The binder covers a largely helical surface of a hemerythrin-like domain-containing protein from Pseudomonadota. Part of that surface is nonpolar, built from proline, leucine, isoleucine and tryptophan side chains. Beside it lies a stretch rich in lysine, arginine and aspartate.

Here is the target: MSDLNVYRNSHAELRQMIDDLNSILTPELLKIRPNAKTAYELLCDLGKKVRSHLADEDRSLYPTLLIHEDPKIKSIAWGFISGEKPLRKIFDDYHKRWLKNCDFKFTDDFLAETHEVFEMVASRIDREEQVLLPKLLEIGVFQETQQSGSPSF

And here is our starting design, a minibinder of 76 residues: SFVLSEAQKEFLRQLQQMLAMQFLEAYRAFLKKNGADLFEDDDEEGEDNEEDDILMEQARETFEATVDFLNALINN

Modelled complex:
Amino acid sequence: MSDLNVYRNSHAELRQMIDDLNSILTPELLKIRPNAKTAYELLCDLGKKVRSHLADEDRSLYPTLLIHEDPKIKSIAWGFISGEKPLRKIFDDYHKRWLKNCDFKFTDDFLAETHEVFEMVASRIDREEQVLLPKLLEIGVFQETQQSGSPSF
Amino acid sequence: SFVLSEAQKEFLRQLQQMLAMQFLEAYRAFLKKNGADLFEDDDEEGEDNEEDDILMEQARETFEATVDFLNALINN
Repeated sequence: MSDLNVYRNSHAELRQMIDDLNSILTPELLKIRPNAKTAYELLCDLGKKVRSHLADEDRSLYPTLLIHEDPKIKSIAWGFISGEKPLRKIFDDYHKRWLKNCDFKFTDDFLAETHEVFEMVASRIDREEQVLLPKLLEIGVFQETQQSGSPSF
Repeated sequence: SFVLSEAQKEFLRQLQQMLAMQFLEAYRAFLKKNGADLFEDDDEEGEDNEEDDILMEQARETFEATVDFLNALINN
């Protein structure tokens, strides 16, 4: 049985990483080489964290949904699982375009594409919080580790 | 079988869980082979392969049919 707070903490970390990146991804700050290098490293860290987050879901959450007898629940799981392929592809294309050669060509096109990638990550996290995690809680996938008191009845 | 014990049903649920985990592990490996790695070095040799896409869809269909069969045994 999985722990809901692991996924909520992962979501909070991903949002914080995006907020940190947004604070340094300006043309003025990126002209300064140490800032450009820091932005590069944080973008790589974000990609690793997104990959790790998706892998954790694959191992711990989706198997239970995929074996459920209700086809609507299986359909929810497949929606999230199938969405991983285009998300992974976008990050791969983004990395090849802007990060792989370490040339730090952080143009207006780079900034625009980066904000689109951030919106896609945030949107995925929002859908997980609005649809996936509540469904998993409803069907009993998560442990209730934050509440220890017995109800009186 | 005509009637399964609760222990037999639990074994079949554990088997379904293992099959789902194995299928998703294969699916993730399929995504990696086809160039969907996040922020890591990715040579273009991992581009989409239409034959691999067909094989993965067939594997998905087989997995879902197996799970449905086991659910029918558990719930009857």

The binder has two helices joined by a long, acidic loop. Its first helix lies across the target's Pro63, Leu66 and Ile81, its second meets Ile67 and Trp78, and its loop reaches toward Arg51 and Phe91.

Nothing here has been assayed: the structures and all effects on binding are a model's predictions. At each step we edit the incumbent, the best design so far, and keep the change only if it ranks better.

## Step 1: V67M

We begin with V67M, in the second helix, and it ranks worse. The binder's Val67 rests against the target's Ile67, whereas with methionine the model cannot place the binder reliably. A longer side chain may be awkward here, but we have no trustworthy contacts to confirm that.

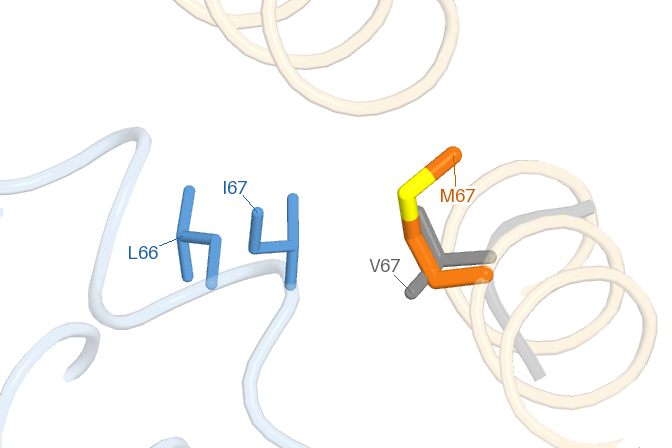
V67M beside the target's Leu66 and Ile67, with the old side chain in gray, the new one in orange and target residues in blue. Only one of the repeated predictions is pictured each time, with dashes for its possible hydrogen bonds; the text goes by what most predictions agree on, which may be fewer bonds.

## Step 2: F39L+E40H

With F39L+E40H, in the loop, predicted binding is essentially unchanged, so the incumbent stays. The binder's Phe39 lies against the target's Gly47, Phe91, His95 and Leu99, while leucine only grazes Asp92. His40 gives up the salt bridge to the target's Arg51, and elsewhere the binder's Asn71 gains contact with Glu69. The contacts don't explain why these losses cost so little.

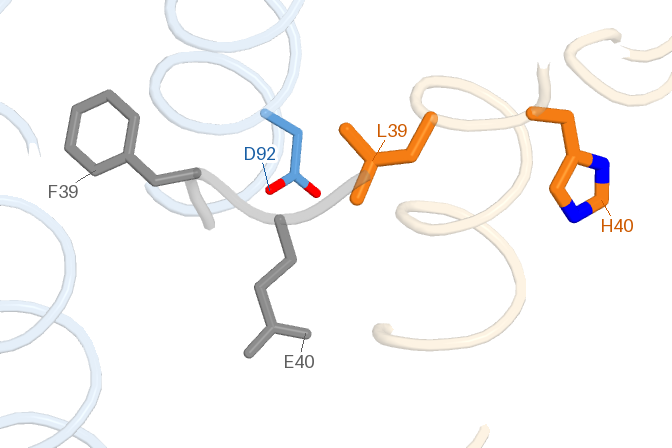
F39L+E40H near the target's Asp92, with the old binder laid onto the new pose.

## Step 3: D37G

The loop edit D37G ranks far better. The binder's Asp37 had a salt bridge to the target's Arg51. Glycine instead makes a backbone hydrogen bond to the target's Asp92, as do its neighbours Leu38 and Phe39, while the binder's Glu40 settles against Arg51.

Glycine allows backbone angles that other residues find difficult, and the edit also removes a negative charge that could repel Asp92. Either effect may let the loop lie closer. We carry D37G forward.

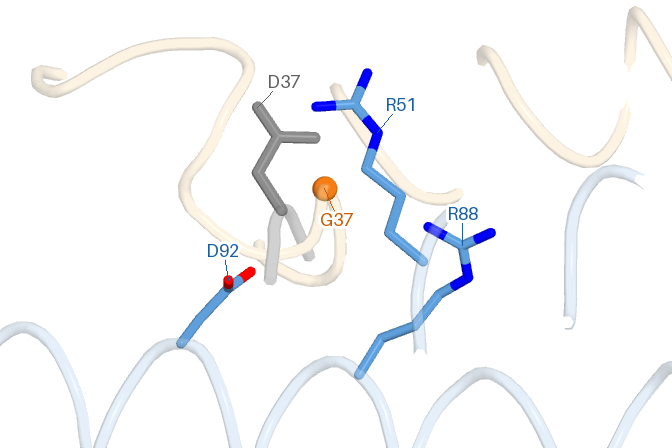
D37G with the target's Arg51, Arg88 and Asp92.

## Step 4: D43Y+F63W

D43Y+F63W comes out behind in the prediction. Loop position 43 has no lasting contact with either side chain. In the second helix, tryptophan meets the target's Leu66 just as phenylalanine does, and the binder's Asp48 and Glu64 gain contacts with the target's Lys89 and Lys74, respectively. Nothing in these contacts accounts for the decline.

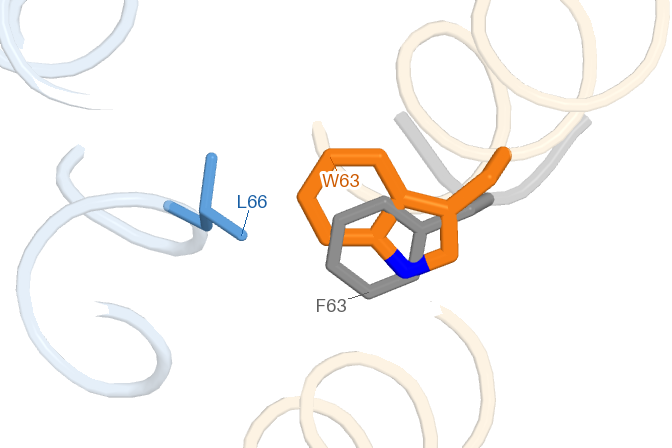
F63W beside the target's Leu66.

## Step 5: A36S+E40M

Predicted binding is greatly reduced by A36S+E40M, both in the loop. The binder's Ala36 nestles among the target's Lys85, Arg88 and Lys89, but serine hydrogen-bonds to Lys96 instead. Glu40 leans on the target's Arg51, whereas methionine only brushes Arg51 and His95. The change of partners suggests a displaced loop, though we cannot say which edit is responsible.

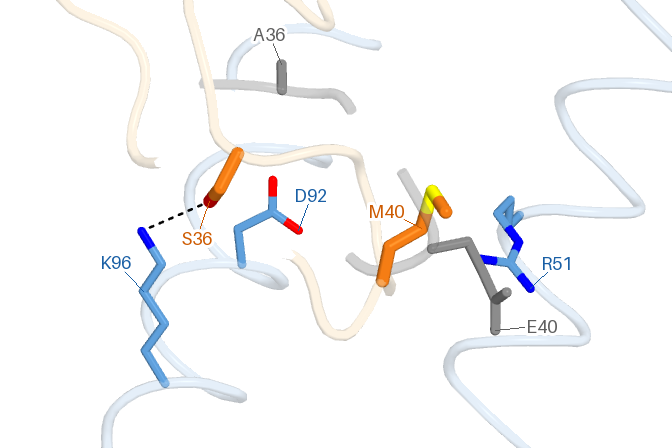
A36S+E40M with the target's Arg51, Asp92 and Lys96, the old binder overlaid on the new pose.

## Step 6: D43E+D48L

The loop pair D43E+D48L ranks worse. Position 43 still finds no stable partner. The binder's Asp48 forms a salt bridge with the target's Lys85, which the uncharged leucine hardly reaches. That is the visible loss, but a paired edit does not establish it as the cause.

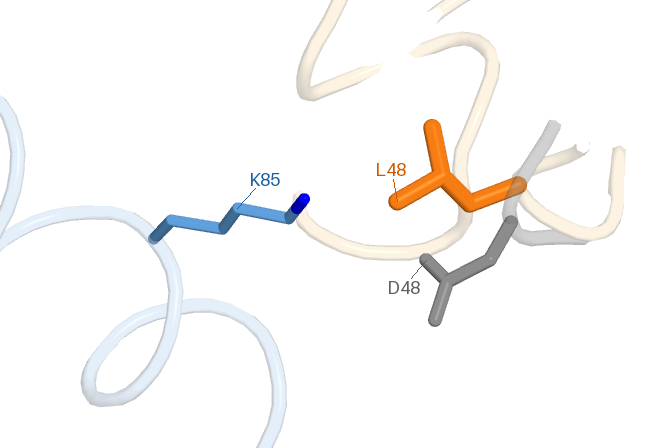
D48L beside the target's Lys85.

## Step 7: Q17R+M21Q

In the first helix, Q17R+M21Q comes out far behind in the prediction. Both original residues sit against the target's Pro63. Gln21 keeps that contact, but Arg17 leaves it and just skims the target's Ile67. Far along the binder, Leu38 loses its contacts with the target's Val50 and Arg51 and its backbone bond to Asp92. Added polarity beside the proline ring may shift the helix and, with it, the loop.

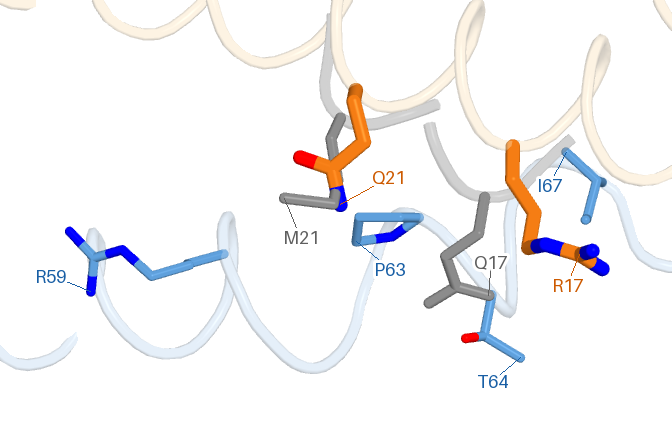
Q17R+M21Q with the target's Arg59, Pro63, Thr64 and Ile67.

## Step 8: Q17N+Y27S

Q17N+Y27S shortens two side chains in the first helix, and it ranks far worse. Where Gln17 rests on the target's Pro63, asparagine makes only glancing contact with Pro63, Thr64 and Ile67. The binder's Tyr27 covers the target's Ile81, and serine holds on to nothing. Lost nonpolar contact is a plausible cause at either position.

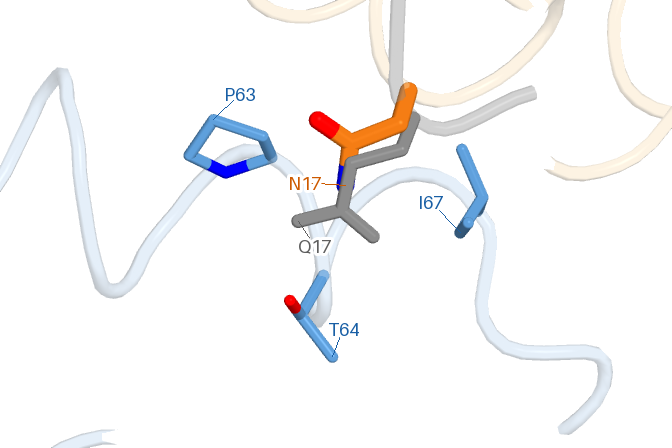
Q17N near the target's Pro63, Thr64 and Ile67.

## Step 9: E40D+D68K

With E40D+D68K, predicted binding is sharply reduced. In the loop, the shorter Asp40 keeps little of glutamate's contact with the target's Arg51. In the second helix, Asp68 pairs with the target's Lys74, and lysine abolishes that salt bridge. Reversing a charge opposite a lysine is a reasonable suspect, although it isn't tested alone.

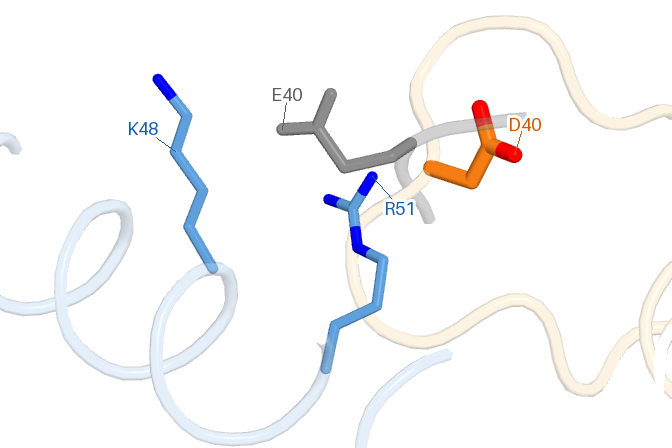
E40D with the target's Lys48 and Arg51.

## Step 10: A36Q+N71I

Next is A36Q+N71I, which ranks worse. The binder's Gln36 keeps alanine's contacts and adds a backbone bond to the target's Asp92, but Phe39 loses its own. In the second helix, Ile71 still touches the target's Glu69, yet cannot make asparagine's hydrogen bond to the backbone of Ile67. The binder's Glu40 regains its salt bridge to Arg51, apparently too little to compensate.

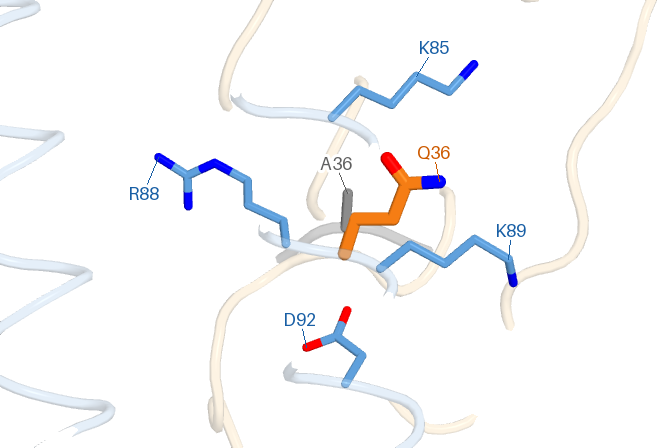
A36Q among the target's Lys85, Arg88, Lys89 and Asp92.

## Step 11: Y27F

Y27F, in the first helix, leaves predicted binding about unchanged. Either ring covers the target's Ile81, and the binder's Ala36 picks up a backbone bond to the target's Arg88. The ring seems to supply the contact, with the hydroxyl dispensable. The incumbent stays as it is.

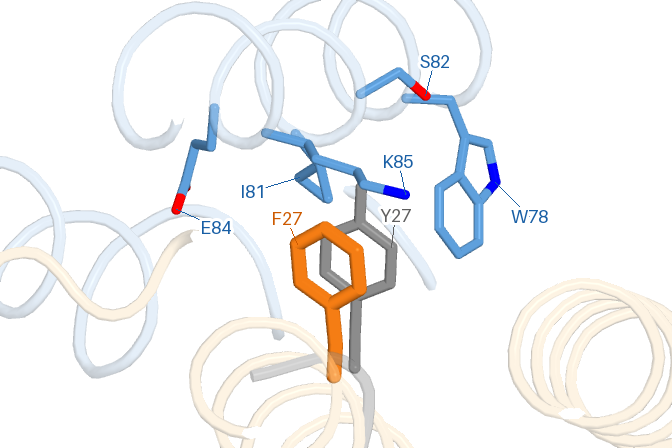
Y27F with the target's Trp78, Ile81, Ser82, Glu84 and Lys85.

## Step 12: D41Q+D48Y

Back in the loop, D41Q+D48Y ranks about level with the incumbent and is not kept. Position 41 has no persistent contact before or after. Tyr48 drops the salt bridge to the target's Lys85 and finds no replacement. That bridge therefore looks dispensable, which cautions us against blaming it for step 6.

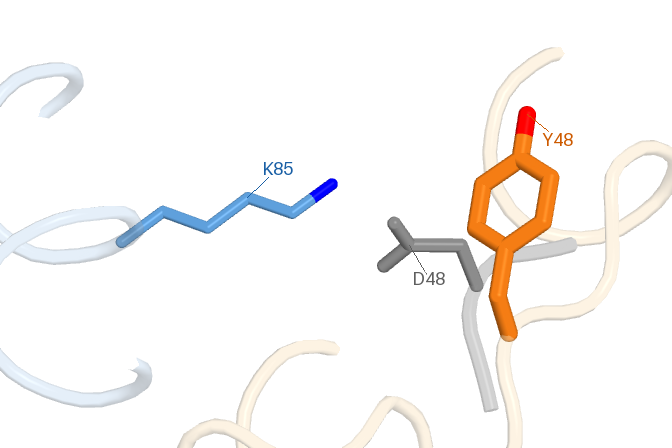
D48Y near the target's Lys85.

## Step 13: N34M

N34M, at the end of the first helix, falls far behind in the prediction. Asn34 has no regular partner, while methionine lies against the target's Lys85, and the binder's Glu40 gains a salt bridge to Arg51. However, the binder's Gly37, Leu38 and Phe39 all lose their backbone bonds to the target's Asp92. We can infer that the new contacts are worth less than the loop arrangement they replace.

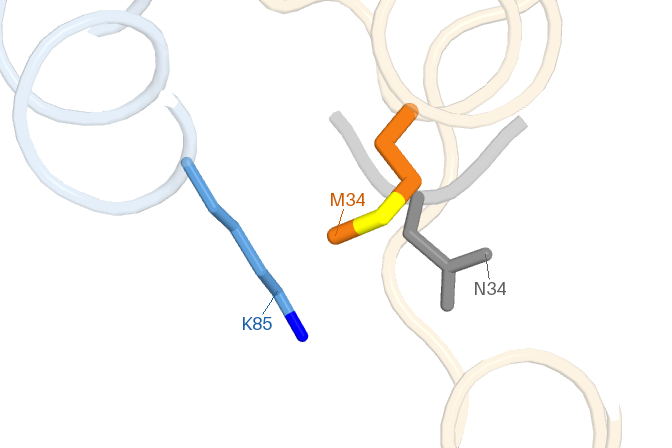
N34M beside the target's Lys85.

## Step 14: L24N+G37Y

L24N+G37Y ranks far worse. In the incumbent, Leu24 of the first helix sits among the target's Asp58, Tyr62, Pro63, Leu66 and Ile81, and Gly37 bonds to Asp92. The variant has no dependable modelled placement, so we can only reason from chemistry. A polar amide in a mostly oily site could hurt, as could a bulky ring replacing the flexible glycine.

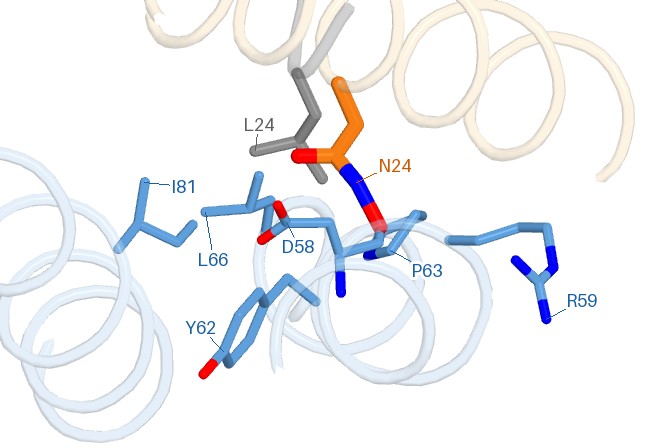
L24N with the target's Asp58, Arg59, Tyr62, Pro63, Leu66 and Ile81.

## Step 15: Q17M+F30Y

With Q17M+F30Y, both in the first helix, predicted binding is improved. Met17 keeps glutamine's contact with the target's Pro63 and extends to Thr64. Phe30 scarcely meets the target's Lys85, whereas tyrosine lies along it and hydrogen-bonds to it. The binder's Ala36 also gains a backbone bond to the target's Arg88, and the binder's Arg28 no longer sits close to that like charge.

A long nonpolar chain suits a proline ring, and a hydroxyl suits a lysine's tip, so either edit may contribute. We carry both forward.

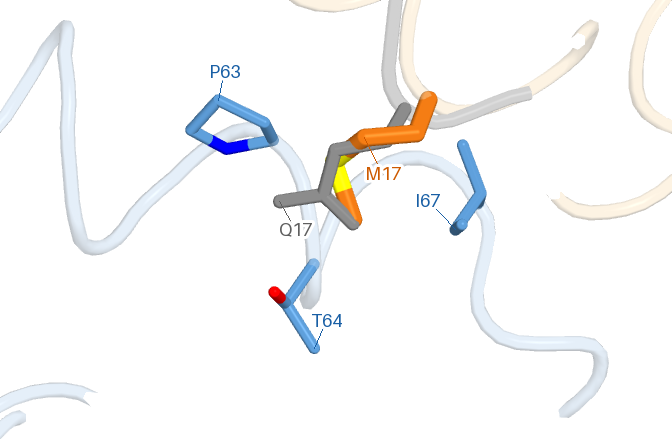
Q17M with the target's Pro63, Thr64 and Ile67.

## Step 16: G35R

The loop edit G35R ranks worse. Glycine lightly touches the target's Lys89 and Asp92. Arginine forms salt bridges with Asp92 and Asp93, but brings its positive charge near Lys89. Meanwhile the binder's Ala36 loses its bond to Arg88, and its Phe63 and Glu64 no longer press against the target's Trp78. Repulsion and these wider losses probably outweigh the new bridges.

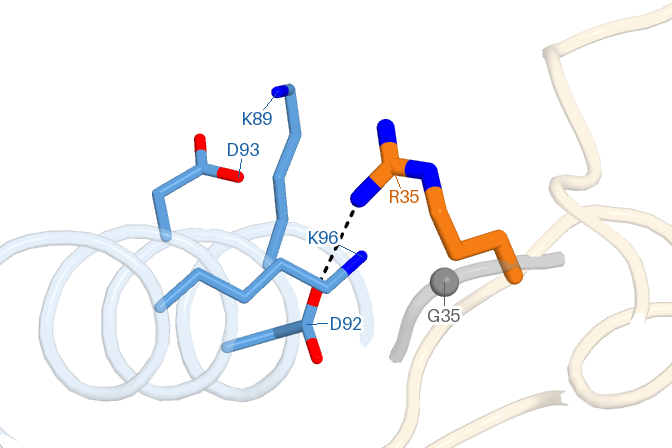
G35R among the target's Lys89, Asp92, Asp93 and Lys96.

## Step 17: L24D+R28W

In the first helix, L24D+R28W greatly reduces predicted binding. Asp24 abandons leucine's nonpolar partners and sits against the target's Asp58, negative beside negative. Trp28 spreads over the target's Leu54, Ala55, Asp58 and Arg88, but trades arginine's salt bridge to Asp58 for a hydrogen bond. Elsewhere the binder's Met17 reaches Ile67, and its Glu40 leaves Arg51. As in step 14, the result suggests that position 24 should be nonpolar, without isolating it.

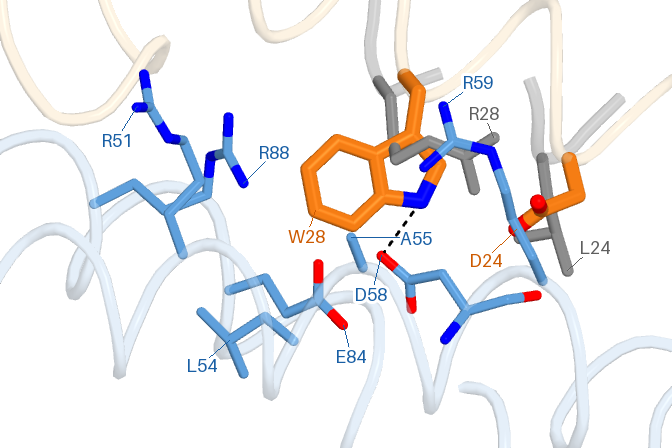
L24D+R28W with target residues including Leu54, Ala55, Asp58 and Arg88.

## Step 18: A36G+F39V

A36G+F39V trims two loop residues and ranks far worse. Gly36 loses alanine's backbone bonds to the target's Arg88 and Asp92. Val39 still meets the target's Gly47 and His95, but its backbone lets go of Asp92, as do those of Gly37 and Leu38. The binder's Asn34 also loses a backbone bond to Lys89. Extra flexibility at 36, or valine's branching at 39, may disfavor the loop's bound shape.

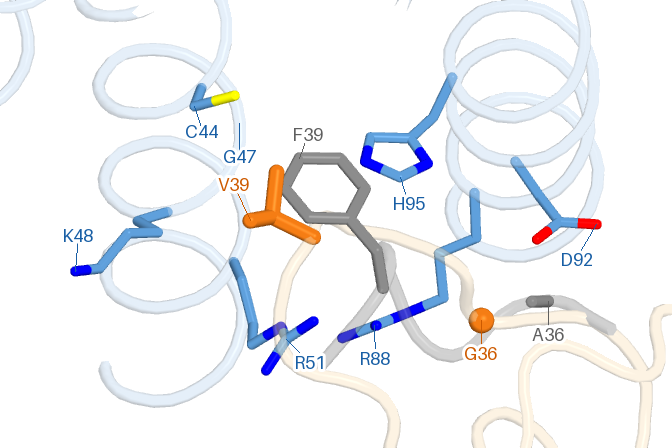
A36G+F39V with target residues including Gly47, Arg88, Asp92 and His95.

## Step 19: Y27F+N71Q

Y27F+N71Q, one edit in each helix, comes out ahead in the prediction. Phe27 keeps the target's Ile81 and adds Glu84. Gln71 stays against the target's Glu69 but loses the hydrogen bond to Ile67's backbone. The binder's Met17 now reaches Ile67, while its Arg28 moves near the like charge of the target's Arg59.

Y27F alone was neutral in step 11, which hints at a role for Gln71. But the incumbent has changed since then, so the credit stays with the pair. We keep both.

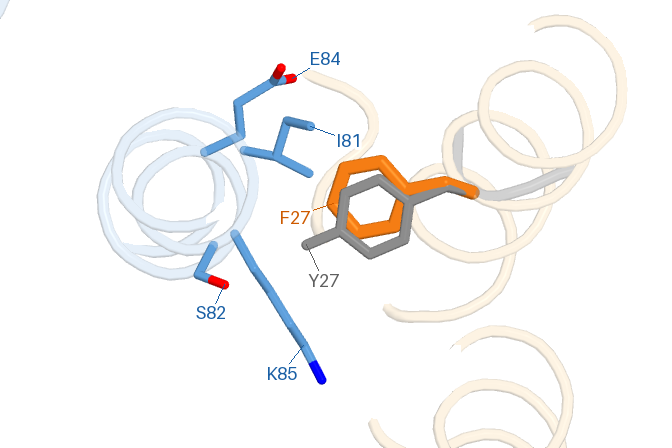
Y27F with the target's Ile81, Ser82, Glu84 and Lys85.

## What this target wants

The best design overall carries Q17M+Y27F+F30Y+D37G+N71Q and ranks far better than the start, with a confidently predicted interface.

Its sequence is: SFVLSEAQKEFLRQLQMMLAMQFLEAFRAYLKKNGAGLFEDDDEEGEDNEEDDILMEQARETFEATVDFLQALINN

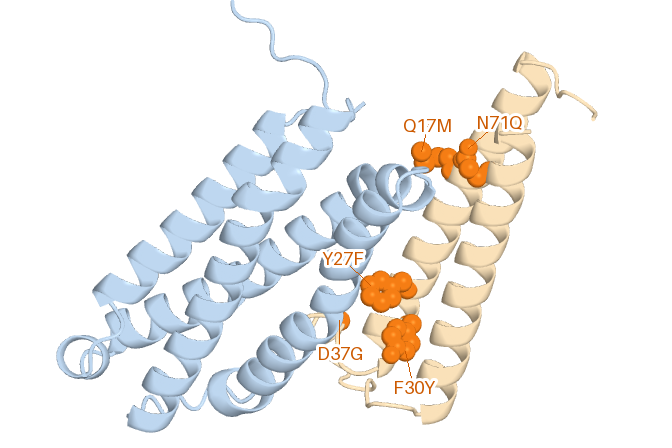
The whole final complex, with the target in pale blue, the binder in pale orange and side chains that differ from the start as orange spheres.

Along the binder's first helix, the predictions favor a nonpolar face: Met17, Ala20 and Met21 around the target's Pro63, Leu24 among Tyr62, Leu66 and Ile81, and an aromatic ring at 27 over Ile81. Polar partners flank it, with the binder's Arg28 meeting Asp58 and its Tyr30 meeting Lys85.

In the loop, they favor a shape that presents the backbone to the target's Asp92. Glycine at binder position 37 gives the clearest single gain, accompanied by Asn34, Gly35 and Ala36, with nonpolar side chains at 38 and 39.

On the second helix, the favored design has phenylalanine at 63 against the target's Leu66 and Trp78, compact valine at 67 against Ile67, an acid at 68 facing Lys74, and an amide at 71 beside Glu69.

The predictions argue against polar residues at binder position 24, short or charged ones at 17, losing the ring at 27, more bulk at 63 or 67, and a positive charge at 68, though most of that evidence comes from paired edits. Above all, they disfavor gaining a side-chain contact at the expense of the loop's backbone hydrogen bonds.